# Design review: a three-helix minibinder against a Roseivirga A/B barrel protein

## The target and its site

The target is a stress-response A/B barrel domain-containing protein from the bacterium Roseivirga; the sequence used may be only one domain of it.

Target sequence: MTGCQANVSDNAATVVSVSEEKRLENPFVHTAYFWFKESATTQQIEDFKESAKRLAEIETVKFFHAGEPAPTTREVIENTYDYAVVFHFKDLEAQEFYQKAPLHIQMIEDHSEIWERVMVTDISNN

The binding site combines a largely helical stretch, Phe97 to Glu113, with neighboring strands and loops. Ile105, Ile108 and Pro102 offer greasy surface, while Glu109, Asp110 and Glu113 bring negative charge. Beside them lie the strand residues His30, Phe34 and Val118 and the loop residues Lys37 and Trp115.

The binder is a 64-residue minibinder with three helices.

Starting binder sequence: NEEIDKILKAALREYIERYENGEVSDEDSFSEIFELIEKFAKENGLSEEEVNELYEYVYMPLQV

Folding the sequences together gives this model.
């Protein structure tokens, strides 16, 4: 129970909170990994992260998570990126809506200058 | 390059305005962005090769 508000138990309120939105059973999963230029300032990086988090406001985004690499070190782990964002969409059409949305285009215009490298993966919704 | 950055920003802002006004087709949004980039680049005297370099610059970020 990731959203555990155990003490609300009071329980009915916690359960209602958890049920506000259901995750898609078979999402299209769009993930972007960012490596920042050495010249990027702390302020530029924080401004990018804030702008990237606002992408969750695009109406076809059904789930959003973002963060830095976890402190894991197994040889097969890609942990050299600086930041990653994960989106769930209903299907490819919904992801394509996101690609064209003004918030997405604005984020690119405002912040792509600090990206040294980007890598994207897409998992099909089947 | 500060001049190229201004051209890109102008093109993307015009795209956003058209999108918000319902003037952009759902099927052709990337085409319209590239057409606007070409328009503003030529208006600022960029050669066709410089326009191509600008395309290469924005193509990858737009795919994020």
């Amino acid at each position: 129970m990731t959203g555990c508000q155990a003490n609300v138990s009071d329980n009915a309120a916690t359960v209602v909170s958890v049920s506000e939105e259901k995750r898609l059973e078979n999402p299209f999963v769009h993930t972007a990994y960012f490596w920042f230029k050495e010249s990027a300032t702390t302020q530029q990086i924080e401004d990018f992260k804030e702008s990237a988090k606002r992408l969750a406001e695009i109406e076809t985004v059904k789930f959003f998570h973002a963060g830095e690499p976890a402190p894991t070190t197994r040889e097969v782990i890609e942990n050299t990126y600086d930041y990653a964002v994960v989106f769930h969409f209903k299907d490819l059409e919904a992801q394509e809506f996101y690609q064209k949305a003004p918030l997405h285009i604005q984020m690119i215009e405002d912040h792509s200058e600090i990206w040294e490298r980007v890598m994207v993966t897409d998992i099909s919704n089947n | 390059n500060e001049e190229i950055d201004k051209i890109l920003k102008a093109a993307l802002r015009e795209y956003i305005e058209r999108y918000e006004n319902g003037e952009v087709s759902d099927e052709d949004s990337f085409s319209e962005i590239f057409e606007l980039i070409e328009k503003f680049a030529k208006e600022n005297g960029l050669s066709e090769e410089e326009v191509n370099e600008l395309y290469e610059y924005v193509y990858m970020p737009l795919q994020v």

Its first helix supplies most of the contacts: Lys9, Leu12, Arg13, Tyr15, Ile16 and Tyr19 line up along the target's helices. Ser29 and Ile33 add contacts from helix 2, and Pro61, Leu62 and Val64 from the C-terminal end. No binding has been measured here: the structures and the outcomes are all computed. Each trial is judged against the working design, the best version so far.

## Trial 1: p.Glu27Gln

Binder Glu27 sits in the loop before helix 2, where it makes only slight contact with target Lys100. The substitution keeps the size and removes the negative charge.

If p.Glu27Gln is tested, it should come out level with the working design, which stays unchanged. Gln27 makes the same slight contact with Lys100. The charge probably matters little here because the original contact is so light.

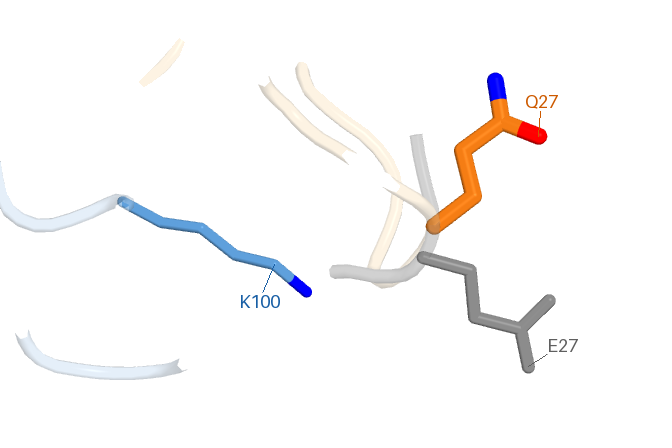
Close-up of p.Glu27Gln, with the old side chain in gray, the new one in orange and target Lys100 in blue. In every panel, a dashed line is a polar contact in that particular model; only those that persist from model to model count as bonds in the text.

## Trial 2: p.Leu12Ile and p.Val64Glu

Leu12, on helix 1, packs against target Ile105 and Glu109. Val64, the last residue, packs against target Phe34, Trp115 and Val118, and its backbone hydrogen-bonds to His104.

Carrying both substitutions, the binder is probably weaker than the working design, so neither is kept. The variant's placement is too uncertain to read new contacts. A charged glutamate is likely a poor match for the greasy surroundings of position 64, but the trial cannot separate the two changes.

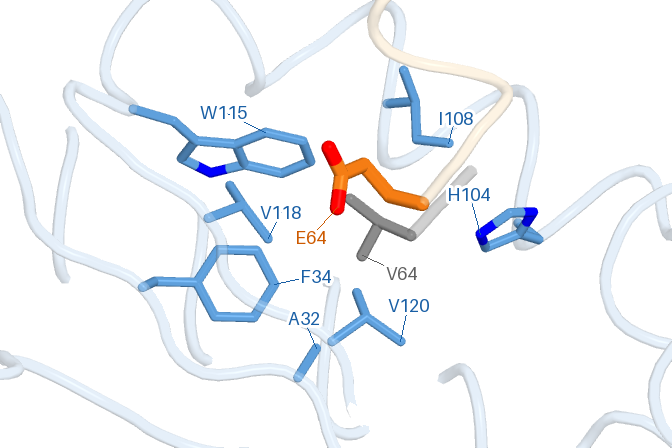
Close-up of p.Val64Glu beside target Phe34, Trp115 and Val118.

## Trial 3: p.Arg13Met and p.Tyr15Phe

Both residues are on helix 1. Arg13 forms a salt bridge with target Glu109. Tyr15 packs on Ile105 and hydrogen-bonds to the backbone of Lys100.

It is through p.Arg13Met and p.Tyr15Phe that the binder is modified, and its predicted affinity for the target falls. The working design stands. No reliable new contacts can be described. Methionine cannot replace arginine's positive charge, and phenylalanine lacks tyrosine's hydroxyl, so either loss could contribute.

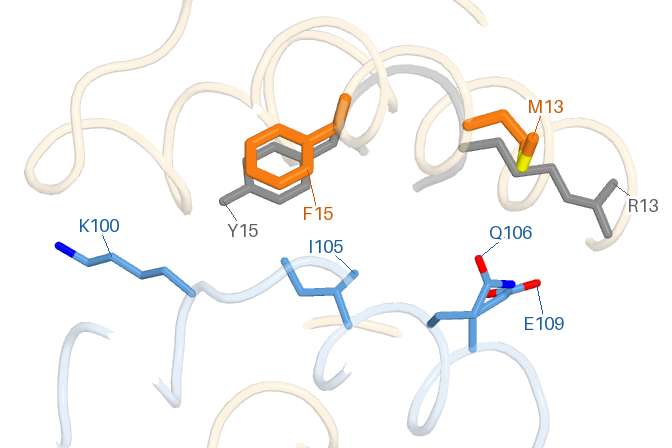
Close-up of p.Arg13Met and p.Tyr15Phe near target Lys100, Ile105 and Glu109.

## Trial 4: p.Glu20Trp

Glu20 lies near the end of helix 1 and only grazes target Pro102. Tryptophan replaces a small charged contact with a large aromatic one.

In simulations of the complex with the target, the p.Glu20Trp variant is predicted to bind less favorably than the working design, which is retained. The modelled complex is not settled enough to show where Trp20 goes. Its bulk may be hard to accommodate at this spot.

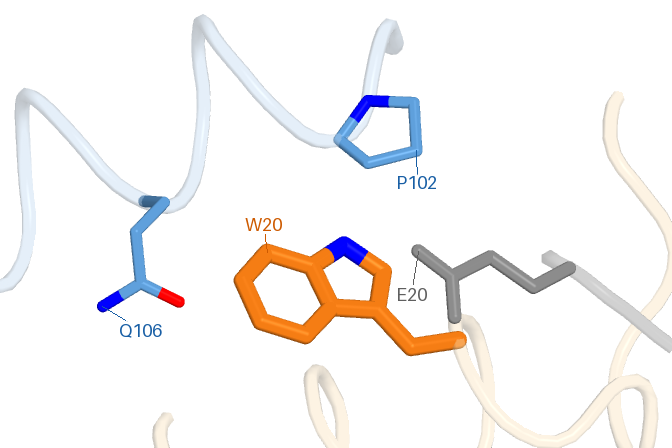
Close-up of p.Glu20Trp near target Pro102 and Gln106.

## Trial 5: p.Lys9Leu and p.Asp26Met

Lys9, on helix 1, packs along target Glu109. Asp26, in the loop between helices 1 and 2, lightly meets target Lys100. Both substitutions exchange a charged side chain for a greasy one.

What the pair does to binding, by prediction, is weaken it, and neither change is carried forward. The new contacts cannot be read with confidence. One plausible cause is that leucine gives up a positive charge beside acidic Glu109, although Met26 may share the blame.

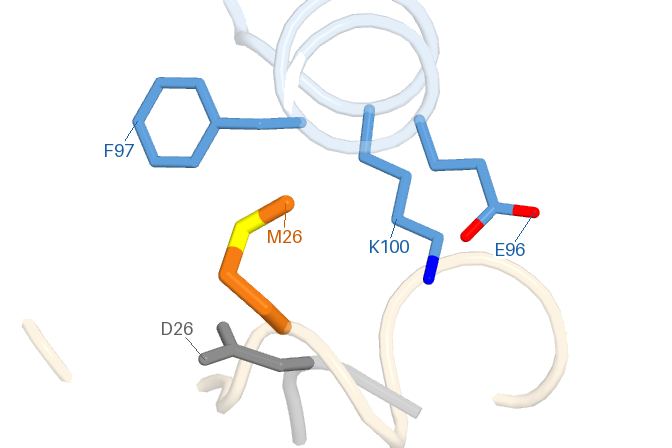
Close-up of p.Asp26Met near target Phe97 and Lys100.

## Trial 6: p.Tyr19Phe

Tyr19, on helix 1, packs against target Pro102. This substitution removes only the hydroxyl and keeps the aromatic ring.

After p.Tyr19Phe, the binder is expected to show parity in affinity with the working design, so Tyr19 stays. Phe19 spreads its contacts over target Phe97, Lys100, Ala101 and Pro102, but the backbone hydrogen bond from binder Val64 to His104 disappears. The wider packing and the lost bond may offset each other.

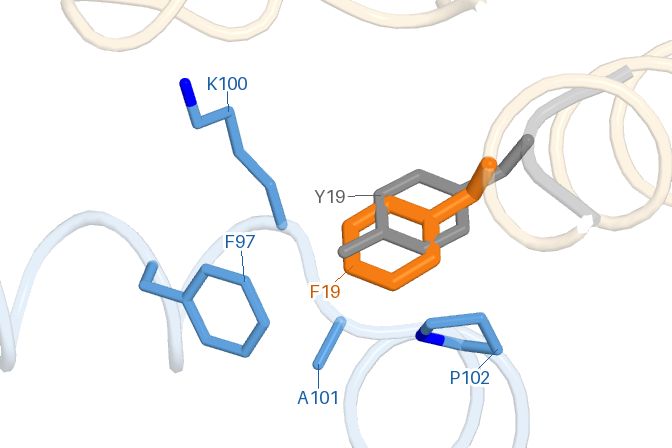
Close-up of p.Tyr19Phe against target Phe97, Lys100, Ala101 and Pro102.

## Trial 7: p.Asp26Gln and p.Gln63Asn

Asp26 still has only its light contact with target Lys100. Gln63, on helix 3, brushes target His30, Gln99 and Val120. The first substitution removes a charge; the second shortens a polar side chain.

If p.Asp26Gln and p.Gln63Asn are tested together, they should come out ahead of the working design. Both are carried forward. The modelled pose shifts: the Gln26 side chain hydrogen-bonds to the backbone of target Glu57 and Glu59 and packs on Ile58 and Glu59. Tyr19 hydrogen-bonds to target Glu57, and Glu20 pairs with target Arg54. Asn63 keeps only slight contacts, with Val118 and Val120. A neutral side chain probably sits more easily than aspartate beside those target glutamates, but the pair was not split.

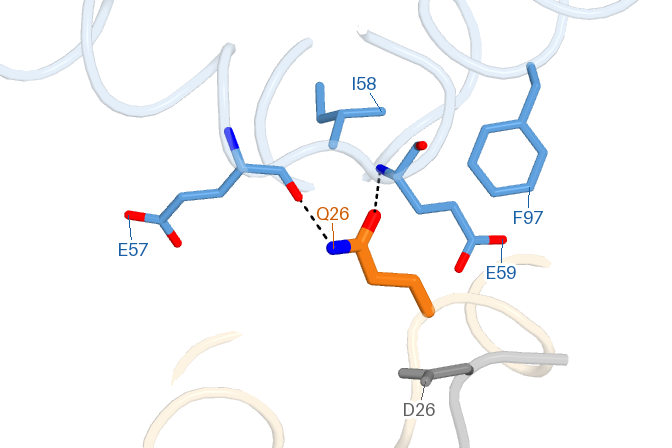
Close-up of p.Asp26Gln near target Glu57, Ile58 and Glu59.

## Trial 8: p.Tyr19Val and p.Glu20Asp

In the shifted pose, Tyr19 hydrogen-bonds to target Glu57 and Glu20 forms a salt bridge with target Arg54. Valine loses the ring and hydroxyl; aspartate keeps the charge on a shorter side chain.

Carrying this pair, the binder is probably weaker than the working design, which remains as it was. The variant has no dependable pose from which to read contacts. Valine cannot form tyrosine's side-chain hydrogen bond, a possible reason for the loss, but the shorter acid may also contribute.

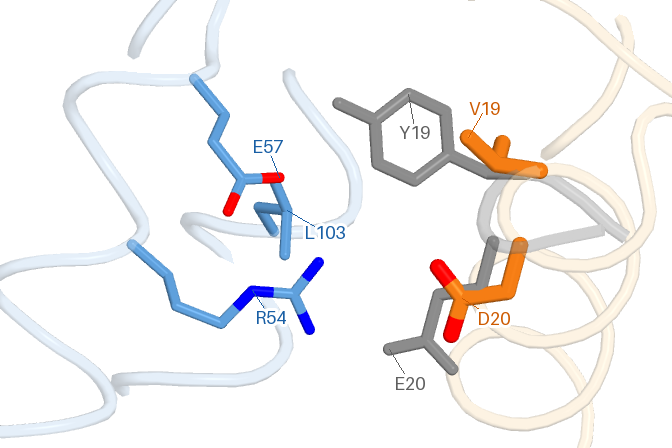
Close-up of p.Tyr19Val and p.Glu20Asp near target Arg54, Glu57 and Leu103.

## Trial 9: p.Gln26Met and p.Tyr59Asp

Gln26 holds the backbone of target Glu57 and Glu59 through its side chain. Tyr59, on binder helix 3, packs on target Lys100.

It is through p.Gln26Met and p.Tyr59Asp that the binder is modified, and its predicted affinity for the target falls sharply. Both are dropped. The interface can no longer be placed with confidence. Methionine cannot supply glutamine's hydrogen bonds, and aspartate has no aromatic ring, so both changes are suspects.

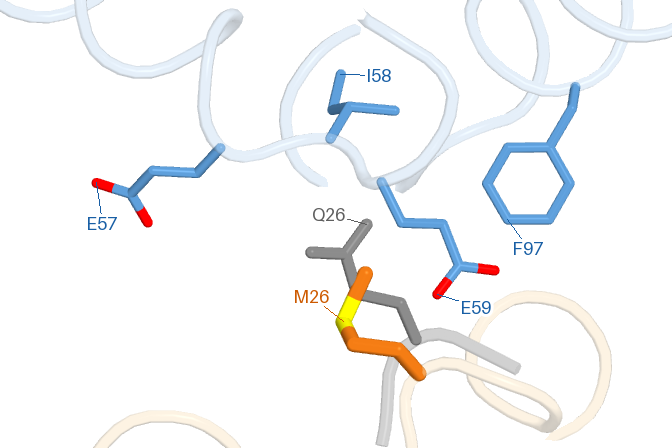
Close-up of p.Gln26Met near target Glu57, Ile58 and Glu59.

## Trial 10: p.Ile16Leu and p.Val64Ala

Ile16, on helix 1, packs on target Pro102 and Leu103. Val64 packs on target Phe34, Ile108, Trp115 and Val118, with its backbone bonded to His104. One substitution reshapes a greasy side chain; the other trims one.

In simulations of the complex with the target, the variant with both changes is predicted to bind more favorably than the working design. Both are adopted. The pose shifts again, and Leu16 reaches target Pro102, Ile105 and Gln106. Ala64 packs on Trp115 and makes backbone hydrogen bonds to Gln99 and His104. Elsewhere, Lys9 gains a salt bridge with target Glu113, while Asp5 moves away from the like charge of Glu109. Better charge matching may explain part of the predicted gain, which belongs to the pair.

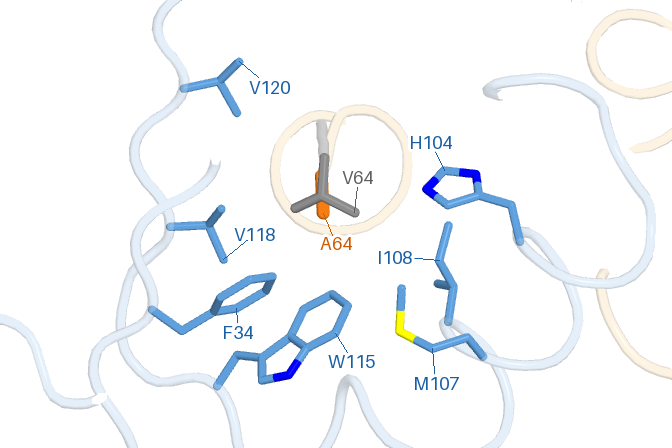
Close-up of p.Val64Ala near target Phe34, His104 and Trp115.

## Trial 11: p.Tyr15Ile and p.Leu16Met

Tyr15 now packs on target Ile105. Its neighbor Leu16 covers Pro102, Ile105 and Gln106. Both replacements are greasy, but isoleucine has no aromatic ring.

What the pair does to binding, by prediction, is weaken it greatly, so Tyr15 and Leu16 remain. The new contacts are not resolved. Losing the tyrosine ring may leave Ile105 less well covered, but the effect of Met16 cannot be separated.

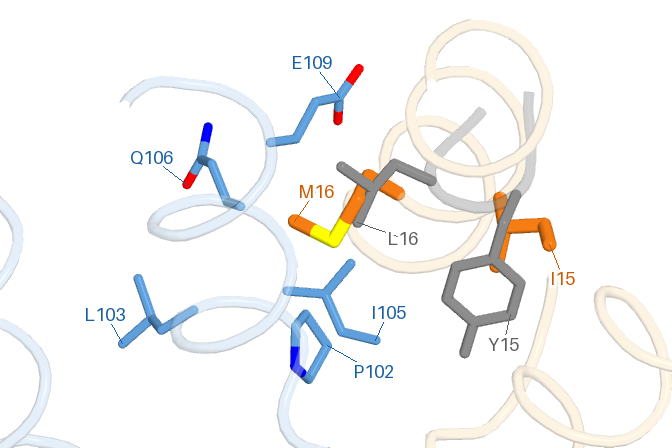
Close-up of p.Tyr15Ile and p.Leu16Met near target Pro102, Ile105 and Gln106.

## Trial 12: p.Met60Trp and p.Ala64Thr

Met60, on helix 3, packs on target Val118. Ala64 packs on Trp115 and bonds through its backbone to Gln99 and His104.

After these substitutions, the binder is expected to show parity in affinity with the working design, which keeps Met60 and Ala64. Trp60 still packs on Val118. Thr64 packs on Phe34, Trp115 and Val118, hydrogen-bonds to His104, and makes backbone hydrogen bonds to His30 and Tyr98. The contacts do not explain why this richer network brings no expected gain.

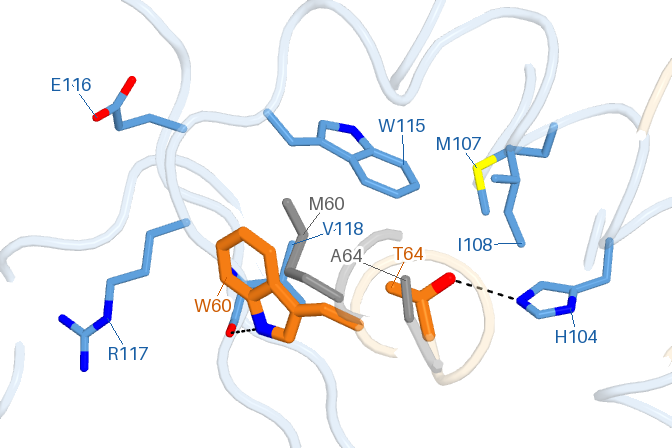
Close-up of p.Met60Trp and p.Ala64Thr near target His104, Trp115 and Val118.

## Trial 13: p.Lys9His and p.Tyr15His

Lys9 forms a salt bridge with target Glu113, and Tyr15 packs on Ile105. Histidine now takes both places on helix 1.

If p.Lys9His and p.Tyr15His are tested together, they should come out far behind the working design. Neither is retained. His9 hydrogen-bonds to and packs on Glu109, but His15 has no lasting contact with the target. The pose shifts, and Leu12 and Leu16 lose packing on Ile108 and Ile105 respectively. Histidine is more polar than tyrosine and probably suits the greasy Ile105 surface less well.

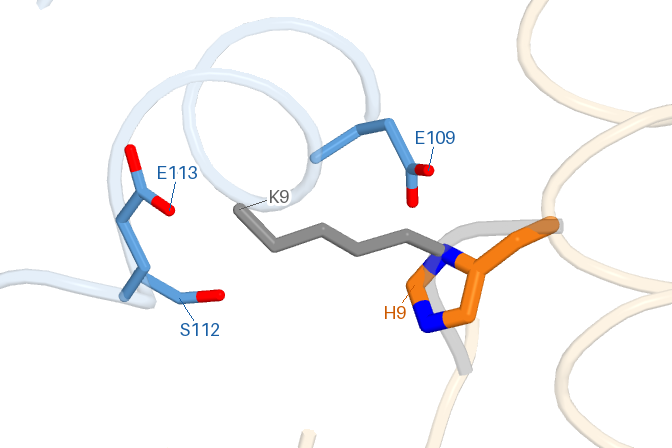
Close-up of p.Lys9His near target Glu109, Ser112 and Glu113.

## Trial 14: p.Pro61Ala

Pro61, on helix 3 near the C-terminus, packs on target Trp115. Alanine is smaller and offers less surface.

Carrying p.Pro61Ala, the binder is probably stronger than the working design, and the substitution is kept. Ala61 itself only skims target Ile108 and Trp115. Farther away, Asp5 forms a salt bridge with target Lys37 and packs on Glu113, while Leu12 gains Ile105. The local contact does not explain the predicted gain; the new pairing of opposite charges may contribute.

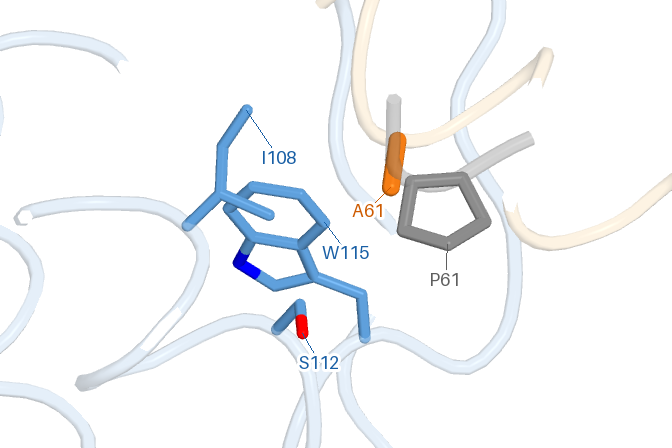
Close-up of p.Pro61Ala near target Ile108, Ser112 and Trp115.

## Trial 15: p.Ile33Lys and p.Ala64Trp

Ile33, on helix 2, packs on target Ile105. Ala64 packs on target Phe34 and Trp115, with a backbone hydrogen bond to His104. The substitutions introduce a charge and a much larger ring.

It is through p.Ile33Lys and p.Ala64Trp that the binder is modified, and its predicted affinity for the target falls steeply. The working design is unchanged. The variant's own contacts remain unclear. A charged lysine is a poor partner for greasy Ile105, and tryptophan may be too bulky at position 64; their shares are unknown.

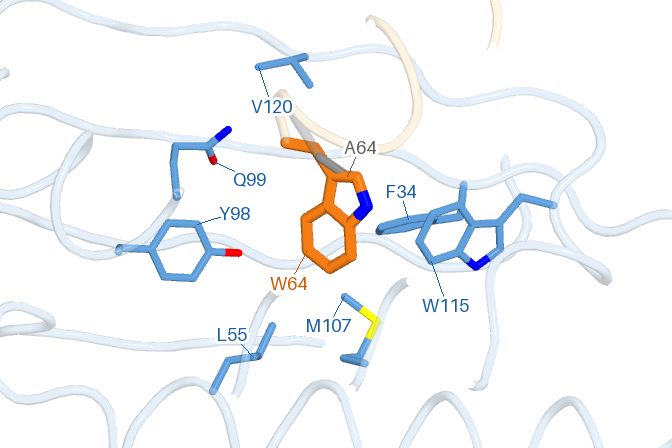
Close-up of p.Ala64Trp near target Phe34, Tyr98 and Trp115.

## Trial 16: p.Tyr15Phe and p.Glu27Met

Tyr15 packs on target Ile105, and Glu27 lightly touches Lys100. The pair removes a hydroxyl from one residue and a charge from the other.

In simulations of the complex with the target, this variant is predicted to bind far less favorably than the working design, so both substitutions are left out. Phe15 still packs on Ile105 and Met27 still meets Lys100. The visible loss is at Asp5, which gives up its salt bridge with Lys37 and its packing on Glu113. That lost charge pairing may matter, but the link to either substitution is unclear.

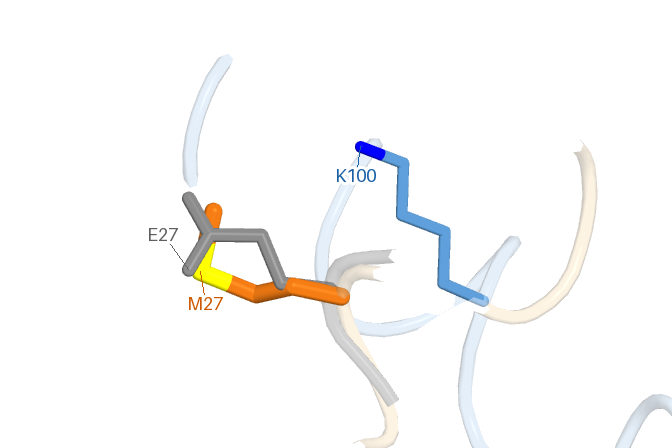
Close-up of p.Glu27Met near target Lys100.

## Trial 17: p.Leu12Ala and p.Ser29Ala

Leu12 packs on target Ile105, Ile108 and Glu109. Ser29, on helix 2, has slight contact with Lys100. Alanine shortens the first side chain and removes the hydroxyl from the second.

What the pair does to binding, by prediction, is weaken it severely, and both original residues stay. No trustworthy set of new contacts emerges. Alanine is too small to cover as much greasy surface as Leu12, a likely contributor, although Ser29 was changed as well.

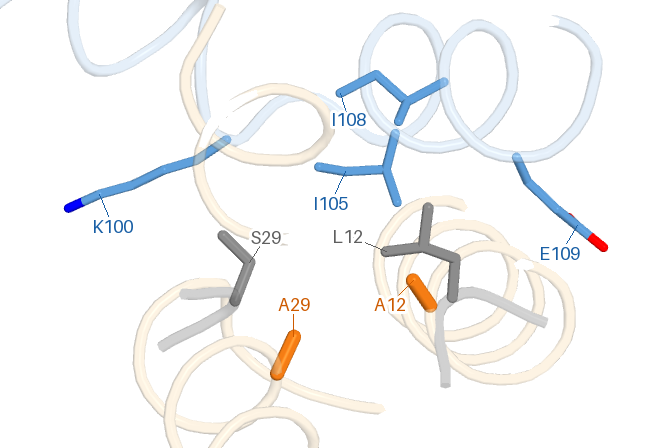
Close-up of p.Leu12Ala and p.Ser29Ala near target Lys100, Ile105 and Ile108.

## Trial 18: p.Tyr57Phe and p.Val58Ala

Binder Tyr57, on helix 3, hydrogen-bonds through its side chain to the backbone of target Ser112. Its neighbor Val58 has no steady contact with the target.

After p.Tyr57Phe and p.Val58Ala, the binder is expected to show a gain in affinity over the working design, and both are carried forward. Phe57 packs on Ser112 without tyrosine's hydroxyl, while Ala58 still makes no steady contact. Ala64 adds a backbone hydrogen bond to target His30. That may help offset the lost bond, but the contacts do not fully account for the predicted gain.

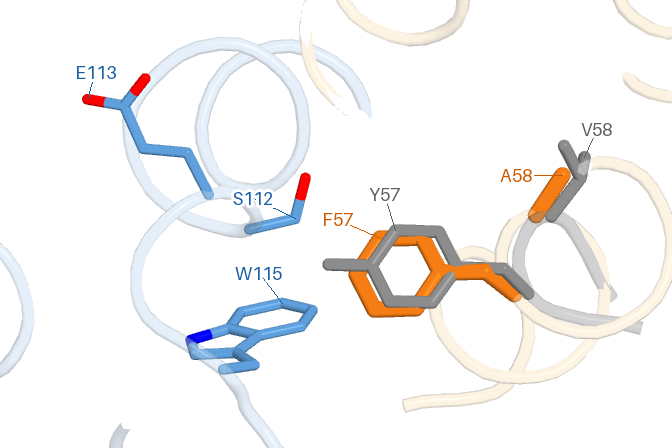
Close-up of p.Tyr57Phe and p.Val58Ala near target Ser112, Glu113 and Trp115.

## Trial 19: p.Ser29Ala and p.Phe34Met

Ser29 lightly touches target Lys100. Binder Phe34, also on helix 2, has no steady contact with the target. Alanine removes a hydroxyl, and methionine replaces an aromatic ring.

If p.Ser29Ala and p.Phe34Met are tested together, they should come out far behind the working design, which keeps both original residues. The variant's pose is too uncertain to interpret. The working design's contacts at these positions are too slight to explain so large a loss.

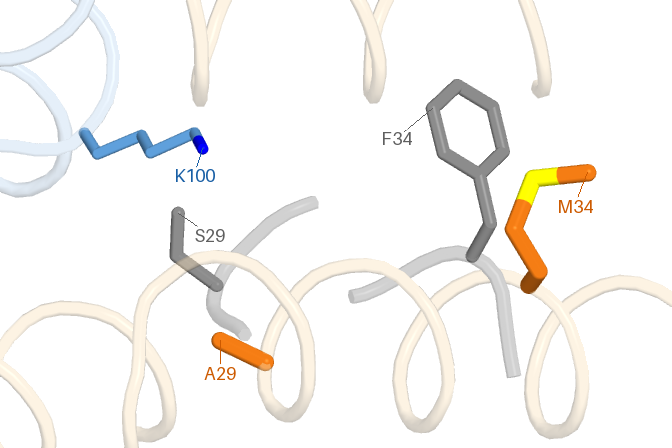
Close-up of p.Ser29Ala and p.Phe34Met, with target Lys100 shown.

## The final design

The overall best is the version from Trial 18. It carries p.Ile16Leu, p.Asp26Gln, p.Tyr57Phe, p.Val58Ala, p.Pro61Ala, p.Gln63Asn and p.Val64Ala, and is predicted to bind far better than the start.

Final binder sequence: NEEIDKILKAALREYLERYENGEVSQEDSFSEIFELIEKFAKENGLSEEEVNELYEFAYMALNA

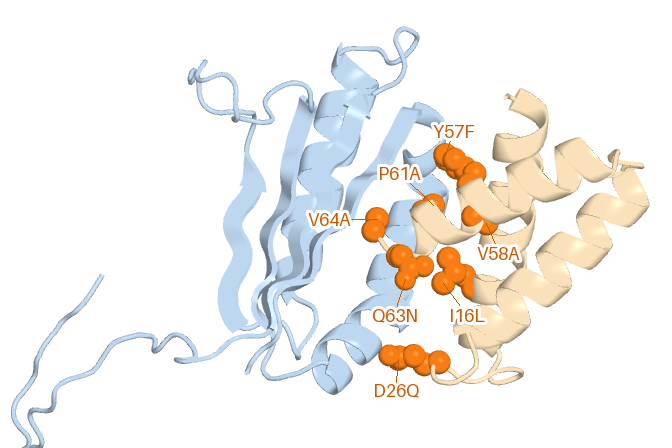
The whole final complex, with the target in pale blue, the binder in pale orange and the side chains that differ from the start as orange spheres.

## What this target wants from a binder

The predictions favor a greasy helix 1 face against target Pro102, Ile105 and Ile108. Leucine at position 12 and tyrosine at 15 are the safest choices: every replacement tried there lost, though always alongside another change. Leucine at 16 was adopted as part of a pair. At 19, phenylalanine alone was level with tyrosine, while valine lost in a pair, so an aromatic residue seems sensible. Isoleucine at 33 also covers Ile105; lysine there was part of a heavy loss.

Around this core, charge should complement the target. Lysine at 9 and arginine at 13 suit the acidic stretch at Glu109 and Glu113, while Asp5 can pair with Lys37. At 20, glutamate is favored over tryptophan, which lost on its own.

In the loop, glutamine at 26 is favored, and methionine lost in both pairs that included it. In the final model, Gln26 packs on Phe97, Lys100, Ala101 and Pro102, so its earlier contacts around Glu57 are not a fixed goal. Glu27 pairs with Lys100, although glutamine was level there.

The C-terminal end favors small residues. Alanine at 61 helped on its own, by prediction, and alanine at 64 came in with a successful pair, keeping backbone hydrogen bonds within reach of His30, Tyr98 and His104. Threonine at 64 was level in a pair, while glutamate and tryptophan belonged to losing pairs. Phe57 and Ala58 are best kept together, since neither was tested alone.

The main things to avoid are charge against the greasy patch, bulk at positions 20 and 64, and loss of the Tyr15 ring. Ser29 also deserves caution: both pairs that changed it to alanine lost heavily, for reasons its contacts do not show.